Researcher: The target is an NAD(P)H-dependent oxidoreductase from Xanthomonadales.

Target sequence: MRPRLLIVHHSHGWRTRKMAEVMAAAAEATDAVDVVSLGASDANIEDVLAADGYLIGSPETFGSMSGLIKDFFERIYYPAQDRVTGRPYALFVCAGNDGSGAIASMQRVARGLGWKEVQAPVLAHSDEVELRLRDCEQLGAGMALGLSMGIF

Starting binder: SREERRLEEVAAKLRKFDPLEAGRLLGVLIEFIFKISDAIEESGKEGLEEEYFDQLFDLMMEFLDEFEGKEITEEAIRELEEKLEAIVREIRQ

Backbone model:
Amino acid sequence: MRPRLLIVHHSHGWRTRKMAEVMAAAAEATDAVDVVSLGASDANIEDVLAADGYLIGSPETFGSMSGLIKDFFERIYYPAQDRVTGRPYALFVCAGNDGSGAIASMQRVARGLGWKEVQAPVLAHSDEVELRLRDCEQLGAGMALGLSMGIF
Amino acid sequence: SREERRLEEVAAKLRKFDPLEAGRLLGVLIEFIFKISDAIEESGKEGLEEEYFDQLFDLMMEFLDEFEGKEITEEAIRELEEKLEAIVREIRQ
Repeated sequence: MRPRLLIVHHSHGWRTRKMAEVMAAAAEATDAVDVVSLGASDANIEDVLAADGYLIGSPETFGSMSGLIKDFFERIYYPAQDRVTGRPYALFVCAGNDGSGAIASMQRVARGLGWKEVQAPVLAHSDEVELRLRDCEQLGAGMALGLSMGIF
Repeated sequence: SREERRLEEVAAKLRKFDPLEAGRLLGVLIEFIFKISDAIEESGKEGLEEEYFDQLFDLMMEFLDEFEGKEITEEAIRELEEKLEAIVREIRQ
């Protein structure tokens, strides 16, 4: 049975959404996982429970993850607690500065869920998103292959 | 295909490592699969893909054999990456 990769993102404009789309396409191209790619408002606890691994993407907003990614985590946190322990994840962030606040805030929630960070975050400065799309391809393919081959 | 078999050989070795280390090494492998593929296309060397990918997989297997059961240092990763870059440079000659 093929693993399922859940990609959840929020984007104020095109940037974080493009990163998510590239990751999803690269993961799909491996033909090794089923990809479910959703905006934060559309993702729910059933999606989280059904997935074997996660890619979570946010712009940095006021030094943290975006409000809609925060809302997603708030909606799924307690229902998922103790049910998703040890599942692999990685992050992607688009930021006008260094993005460290968004990364750190999401990592704190993921740690509470018991998720395991298995790839370095992809961080794109908002002026450099196009330059980081190859990193997005590599992250998408890496999560797909790592899940399907039992490496994580 | 041959490339799929070689990837599975590497994956079997990676499963013996700590998951975080294995994830990092998988990231290196994937990065260089892309770089080698790009270099082959840019240099018109599509007939030599098997030879260059075998060099990649051989280096990865050698590294994994050497470091099984050992701590992997940043220096070790840099040395692996330098050897992998040498393949890319050879393709581009």

All structures and effects here are computed rather than measured, resting on how a prediction rates the interface.

What happens with phenylalanine in place of the binder's Ala22 and tyrosine in place of Phe34?

Modeller: Predicted binding is much weaker. Both sit in the binder's second helix, where Ala22 grazed the target's Ile151 and Phe34 lay against its Arg134, Glu137 and Gln138. (Residues numbered above 100 are always the target's.) The variant has no reliable pose, so the cause is unclear.

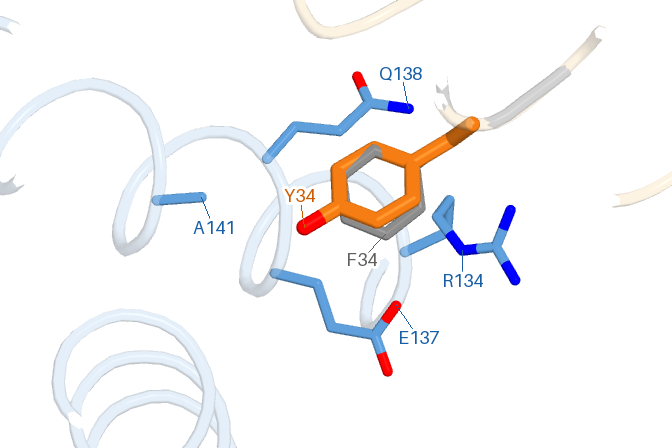
Tyrosine in place of Phe34, overlaid on the earlier pose near Arg134, Glu137 and Gln138, with the old side chain gray, the new orange and target residues blue. Here and below, any dashes link polar atoms that lie close in one sampled model; the text counts only contacts that most of the models share.

Researcher: And phenylalanine in place of Gly23, with arginine in place of Asp38?

Modeller: This is predicted to bind far worse. Phe23 reaches the target's Val118, Gly142, Met143 and Phe152, but the backbone hydrogen bond to Gln119 disappears, as do several first-helix contacts. Arg38 also turns a salt bridge with Arg134 into a meeting of like charges. Either change could be responsible.

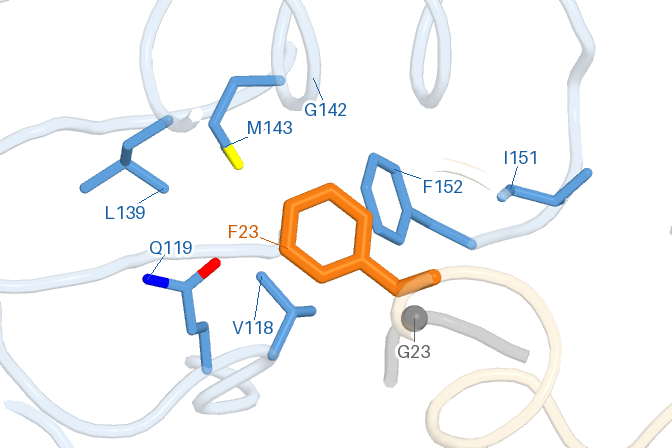
Phenylalanine in place of Gly23, with target Val118, Gln119, Met143 and Phe152.

Researcher: What about isoleucine in place of Ala11 and phenylalanine in place of Arg15, in the first helix?

Modeller: Predicted binding weakens sharply. Ala11 nestled against the target's Met149 and Ile151, and Arg15 hydrogen-bonded to the Met149 backbone. A phenylalanine side chain cannot make that bond and isoleucine may crowd the site, but no dependable pose emerges to check this.

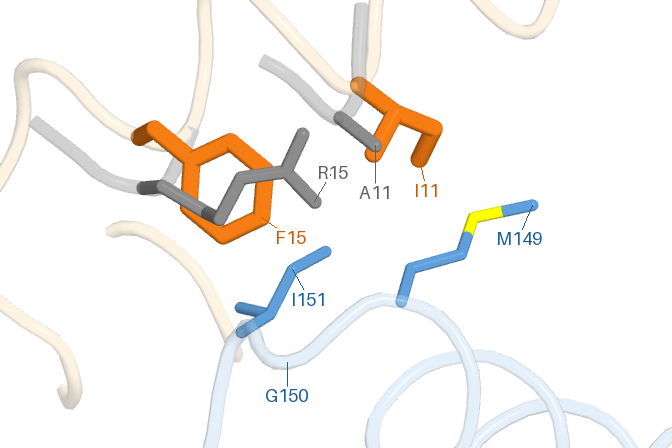
Isoleucine and phenylalanine in place of Ala11 and Arg15, with target Met149, Gly150 and Ile151.

Researcher: Arginine in place of Leu20, and leucine in place of Ile30?

Modeller: The variant is predicted to bind worse. Leu20 rested on the target's Val118, whereas arginine only brushes Glu117. Leu30 makes just glancing contact with Gln138 and Gly142, where isoleucine packed. Looser packing is the likely cost.

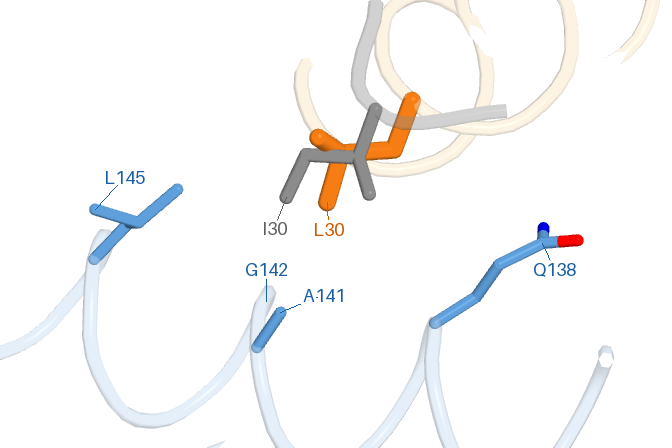
Leucine in place of Ile30, with target Gln138, Gly142 and Leu145.

Researcher: How about aspartate in place of Pro19 and glutamine in place of Leu26?

Modeller: Much weaker binding is predicted. Pro19 touched the target's Lys116, and Leu26 covered Gly142 and Ile151. That nonpolar surface probably suits glutamine poorly, though the new pose is too uncertain to say.

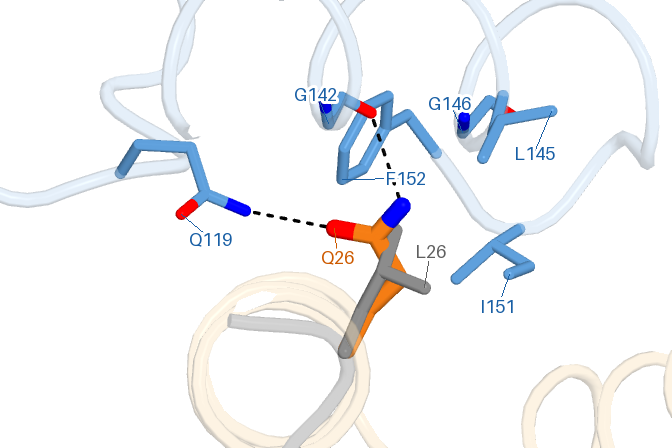
Glutamine in place of Leu26, with target Gly142, Leu145 and Ile151.

Researcher: Suppose arginine in place of Leu20 comes with aspartate in place of Ile30.

Modeller: Predicted binding is weaker. The pose shifts, and Arg20 gains a salt bridge to the target's Glu117 and a backbone hydrogen bond with Val118. However, Asp30 puts a charge against nonpolar Ala141 and Leu145, and some first-helix contacts vanish, which may outweigh the gains.

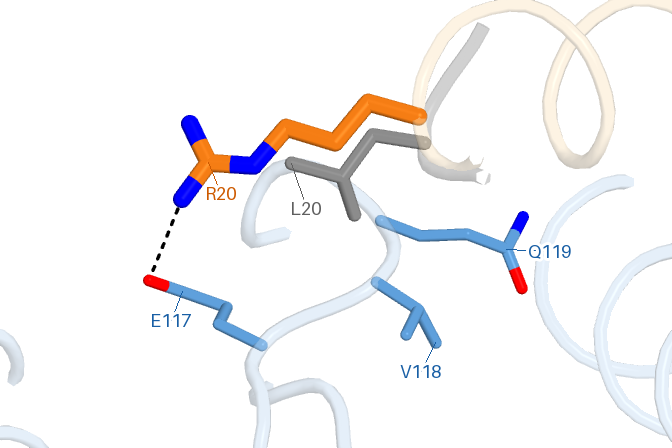
Arginine in place of Leu20 near target Glu117, Val118 and Gln119, with the old binder overlaid on the new pose.

Researcher: Tyrosine in place of Leu7, and methionine in place of Ile30?

Modeller: It is predicted to bind worse. Tyr7 keeps the target's Met149 and adds Leu145. Met30 also reaches Leu145 but gives up Gln138 and Gly142, perhaps the costlier change. The starting design remains the running best.

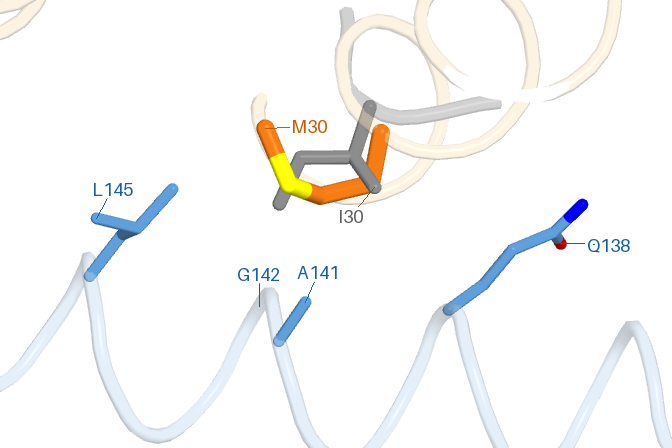
Methionine in place of Ile30, with target Gln138, Gly142 and Leu145.

Researcher: What of arginine in place of Glu31, leucine in place of Phe34 and aspartate in place of Lys35?

Modeller: Predicted binding is stronger, so all three carry into the running best. Lys35 had no lasting contact, but Asp35 forms a salt bridge with the target's Arg134. Arg31 still leans on Gln138, while the smaller Leu34 keeps Arg134 but loses Glu137 and Gln138. The new charge pair is a plausible reason, though no substitution is isolated.

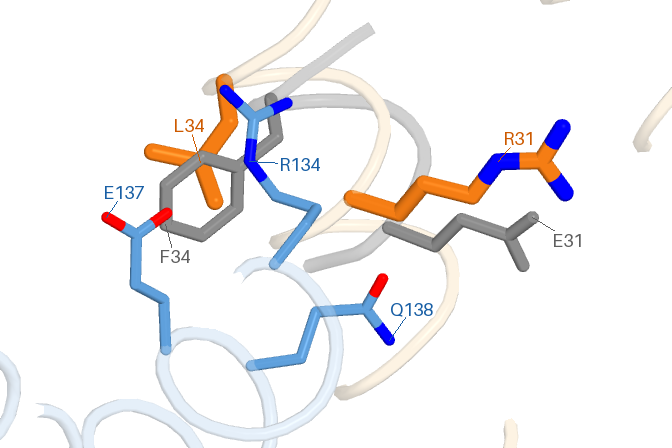
Arginine and leucine in place of Glu31 and Phe34, with target Arg134, Glu137 and Gln138.

Researcher: From there, alanine in place of Leu7, lysine in place of Leu26 and serine in place of Leu34?

Modeller: This is predicted to bind much worse. The leucines packed against the target's Met149, Leu145, Ile151 and Arg134. Small or charged replacements presumably strip away that nonpolar contact, but no trustworthy pose results.

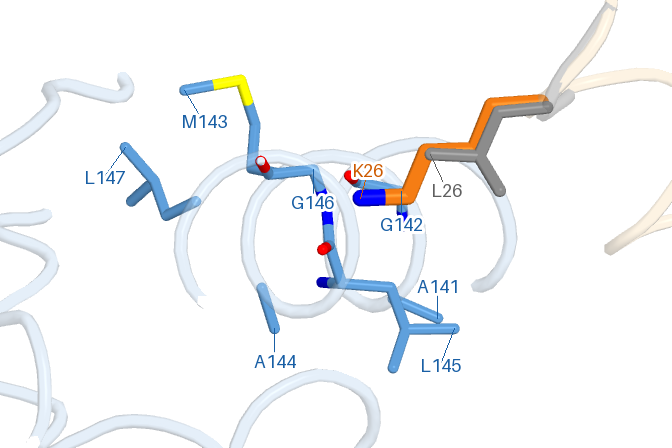
Lysine in place of Leu26, overlaid on the earlier pose near target Gly142, Leu145 and Gly146.

Researcher: And tyrosine in place of Leu7, with leucine in place of Gly23?

Modeller: Far weaker binding is predicted. Gly23 lay lightly against the target's Val118, Gln119 and Phe152, and leucine presses on Phe152. Tyr7 keeps Leu145 but loses Met149, and other first-helix contacts go too. As with phenylalanine, bulk at position 23 may displace the binder, although neither change came alone.

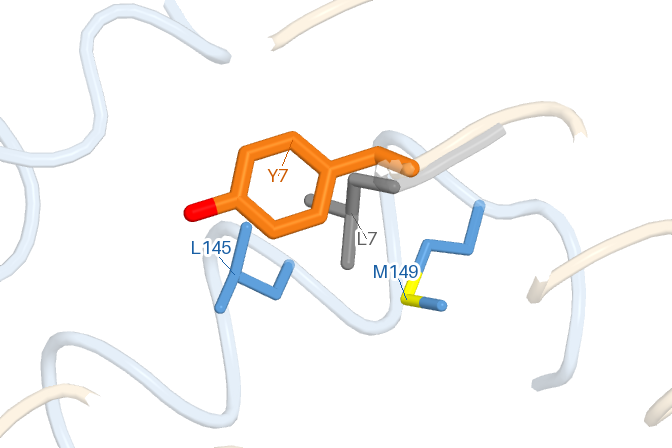
Tyrosine in place of Leu7 near target Leu145 and Met149, with the old binder overlaid on the new pose.

Researcher: Phenylalanine in place of Leu20, and valine in place of Ile30?

Modeller: The variant is predicted to bind better and becomes the running best. Leu20 covered the target's Val118 and Gln119, while the broad ring spans Glu117 to Ala120. Val30 retains only Gln138, to which the backbone of Gly27 now hydrogen-bonds. The ring's reach and a closer helix may both help.

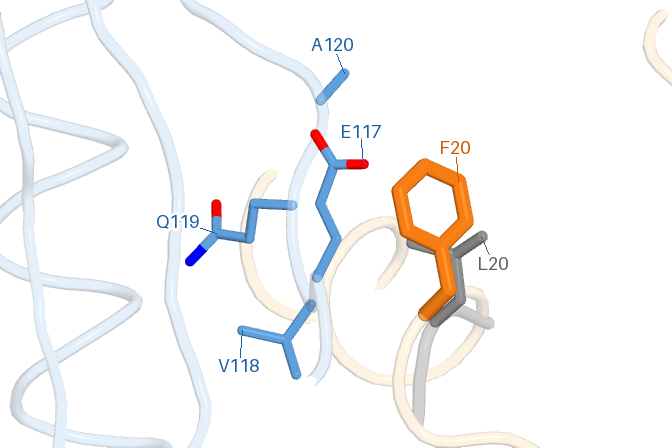
Phenylalanine in place of Leu20, with target Glu117 through Ala120.

Researcher: Then tyrosine in place of Phe20, with asparagine in place of Arg31?

Modeller: Predicted binding is about the same, so the running best stays. Tyr20 covers only the target's Val118 and Gln119, and Asn31 merely skims Gln138, where arginine packed. The contacts don't explain why these losses cost so little.

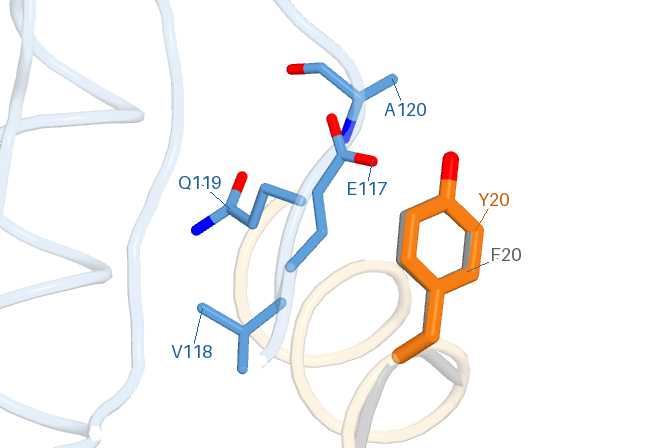
Tyrosine in place of Phe20, with target Glu117 through Ala120.

Researcher: What about tyrosine in place of Arg15 and glutamine in place of Leu34?

Modeller: Predicted binding is much weaker. Tyr15 still touches the target's Gly150 and Ile151 but loses the hydrogen bond to the Met149 backbone. Gln34 trades packing on Arg134 and Glu137 for a hydrogen bond to Gln138. Both variants with a ring replacing Arg15 fare badly, suggesting its bond matters, though each has another substitution.

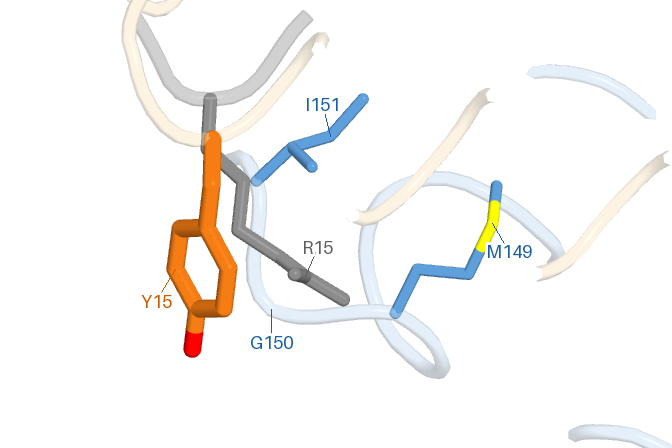
Tyrosine in place of Arg15, with target Met149, Gly150 and Ile151.

Researcher: Tryptophan in place of Arg24, and tyrosine in place of Gly27?

Modeller: Predicted binding is essentially unchanged, and neither is kept. Trp24, like arginine, hardly meets the target. Tyr27 replaces glycine's backbone bond to Gln138 with packing on Gln119 and Leu139 and hydrogen bonds to Asp135 and Gln138. There seems to be room for a ring, yet its extra contacts bring no evident gain.

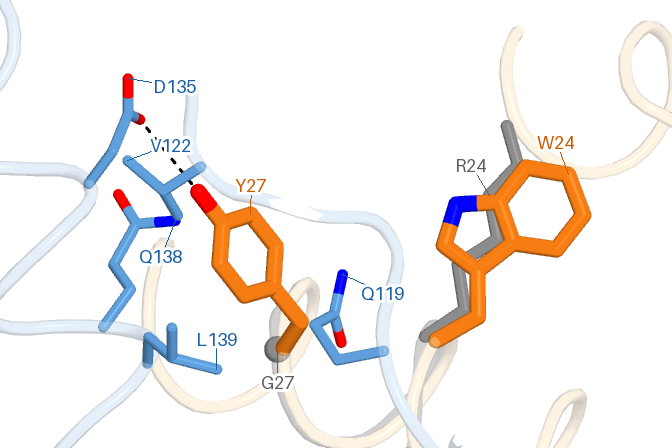
Tryptophan and tyrosine in place of Arg24 and Gly27, with target Gln119, Asp135, Gln138 and Leu139.

Researcher: And glutamate in place of Arg24, with methionine in place of Ile33?

Modeller: Stronger binding is predicted, and both join the running best. Arg24 only grazed the target's Val118, but Glu24 lies against Gln119 and hydrogen-bonds to the Ala120 backbone, as a carboxylate readily can. Position 33 has no persistent contact either way, so Glu24 is the likelier contributor. The gain comes despite Gly27 losing its bond and Arg31 nearing the like-charged Arg134.

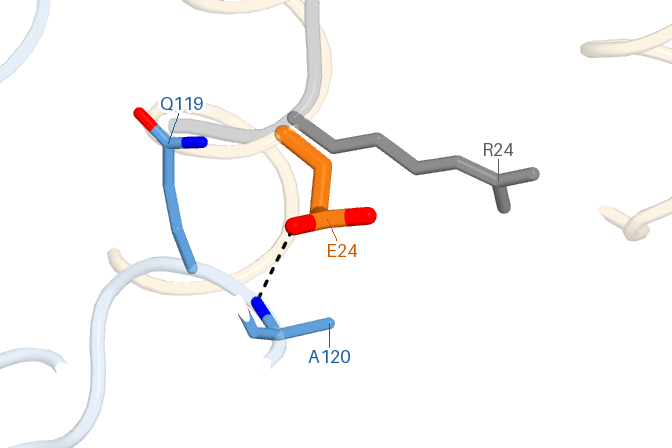
Glutamate in place of Arg24, with target Gln119 and Ala120.

Researcher: Leucine in place of Phe20, and asparagine in place of Asp38?

Modeller: This is predicted to bind far worse. Leu20 loses the target's Glu117 and Ala120, and neutral Asn38 forfeits the salt bridge with Arg134. The Glu24 hydrogen bond and a salt bridge from Arg31 to Asp135 also go. Both ends of the helix's contact seem to loosen.

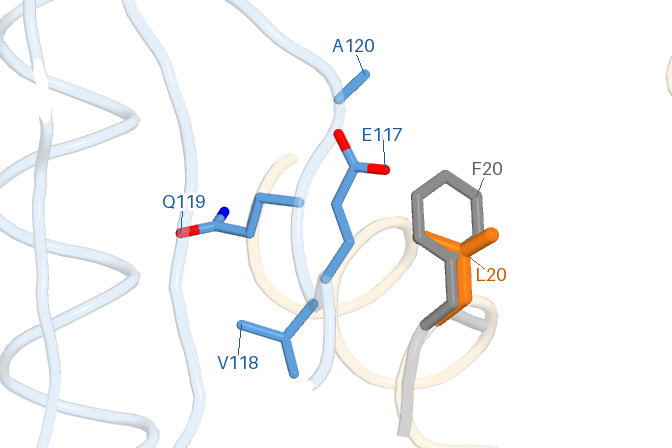
Leucine in place of Phe20, with target Glu117 through Ala120.

Researcher: Which design is best overall?

Modeller: The one carrying Phe20, Glu24, Val30, Arg31, Met33, Leu34 and Asp35. It is predicted to bind far better than the start, with a confidently modelled interface.

Final binder: SREERRLEEVAAKLRKFDPFEAGELLGVLVRFMLDISDAIEESGKEGLEEEYFDQLFDLMMEFLDEFEGKEITEEAIRELEEKLEAIVREIRQ

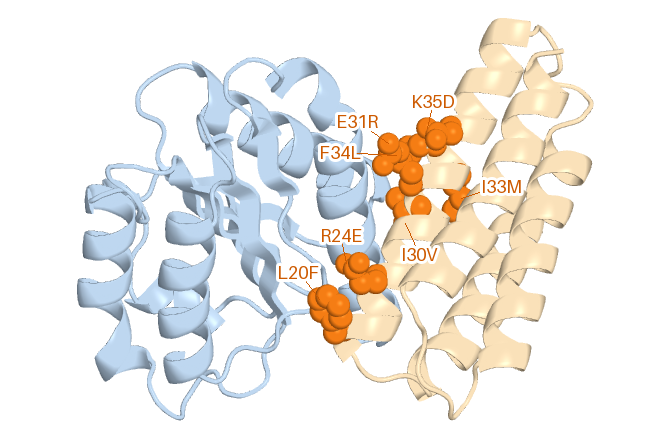
The final complex, with the target pale blue, the binder pale orange and side chains differing from the start as orange spheres.

Researcher: What does this target want from a binder?

Modeller: The predictions favor nonpolar Leu7, Ala11, Leu14 and Leu26 over the target's Leu145, Met149 and Ile151, with Arg15 bonding to the Met149 backbone. Along the target loop from Glu117 to Ala120, they favor an aromatic ring at binder position 20, glycine at 23 and glutamate at 24. Near Gln138 they favor a compact branched residue at 30, and around Arg134, leucine at 34 and acids at 35 and 38.

They disfavor bulk at 23, rings at 15, polar residues at 26, arginine at 20 and losing the negative charge at 38. Since the substitutions always come in groups, each of these preferences is an inference.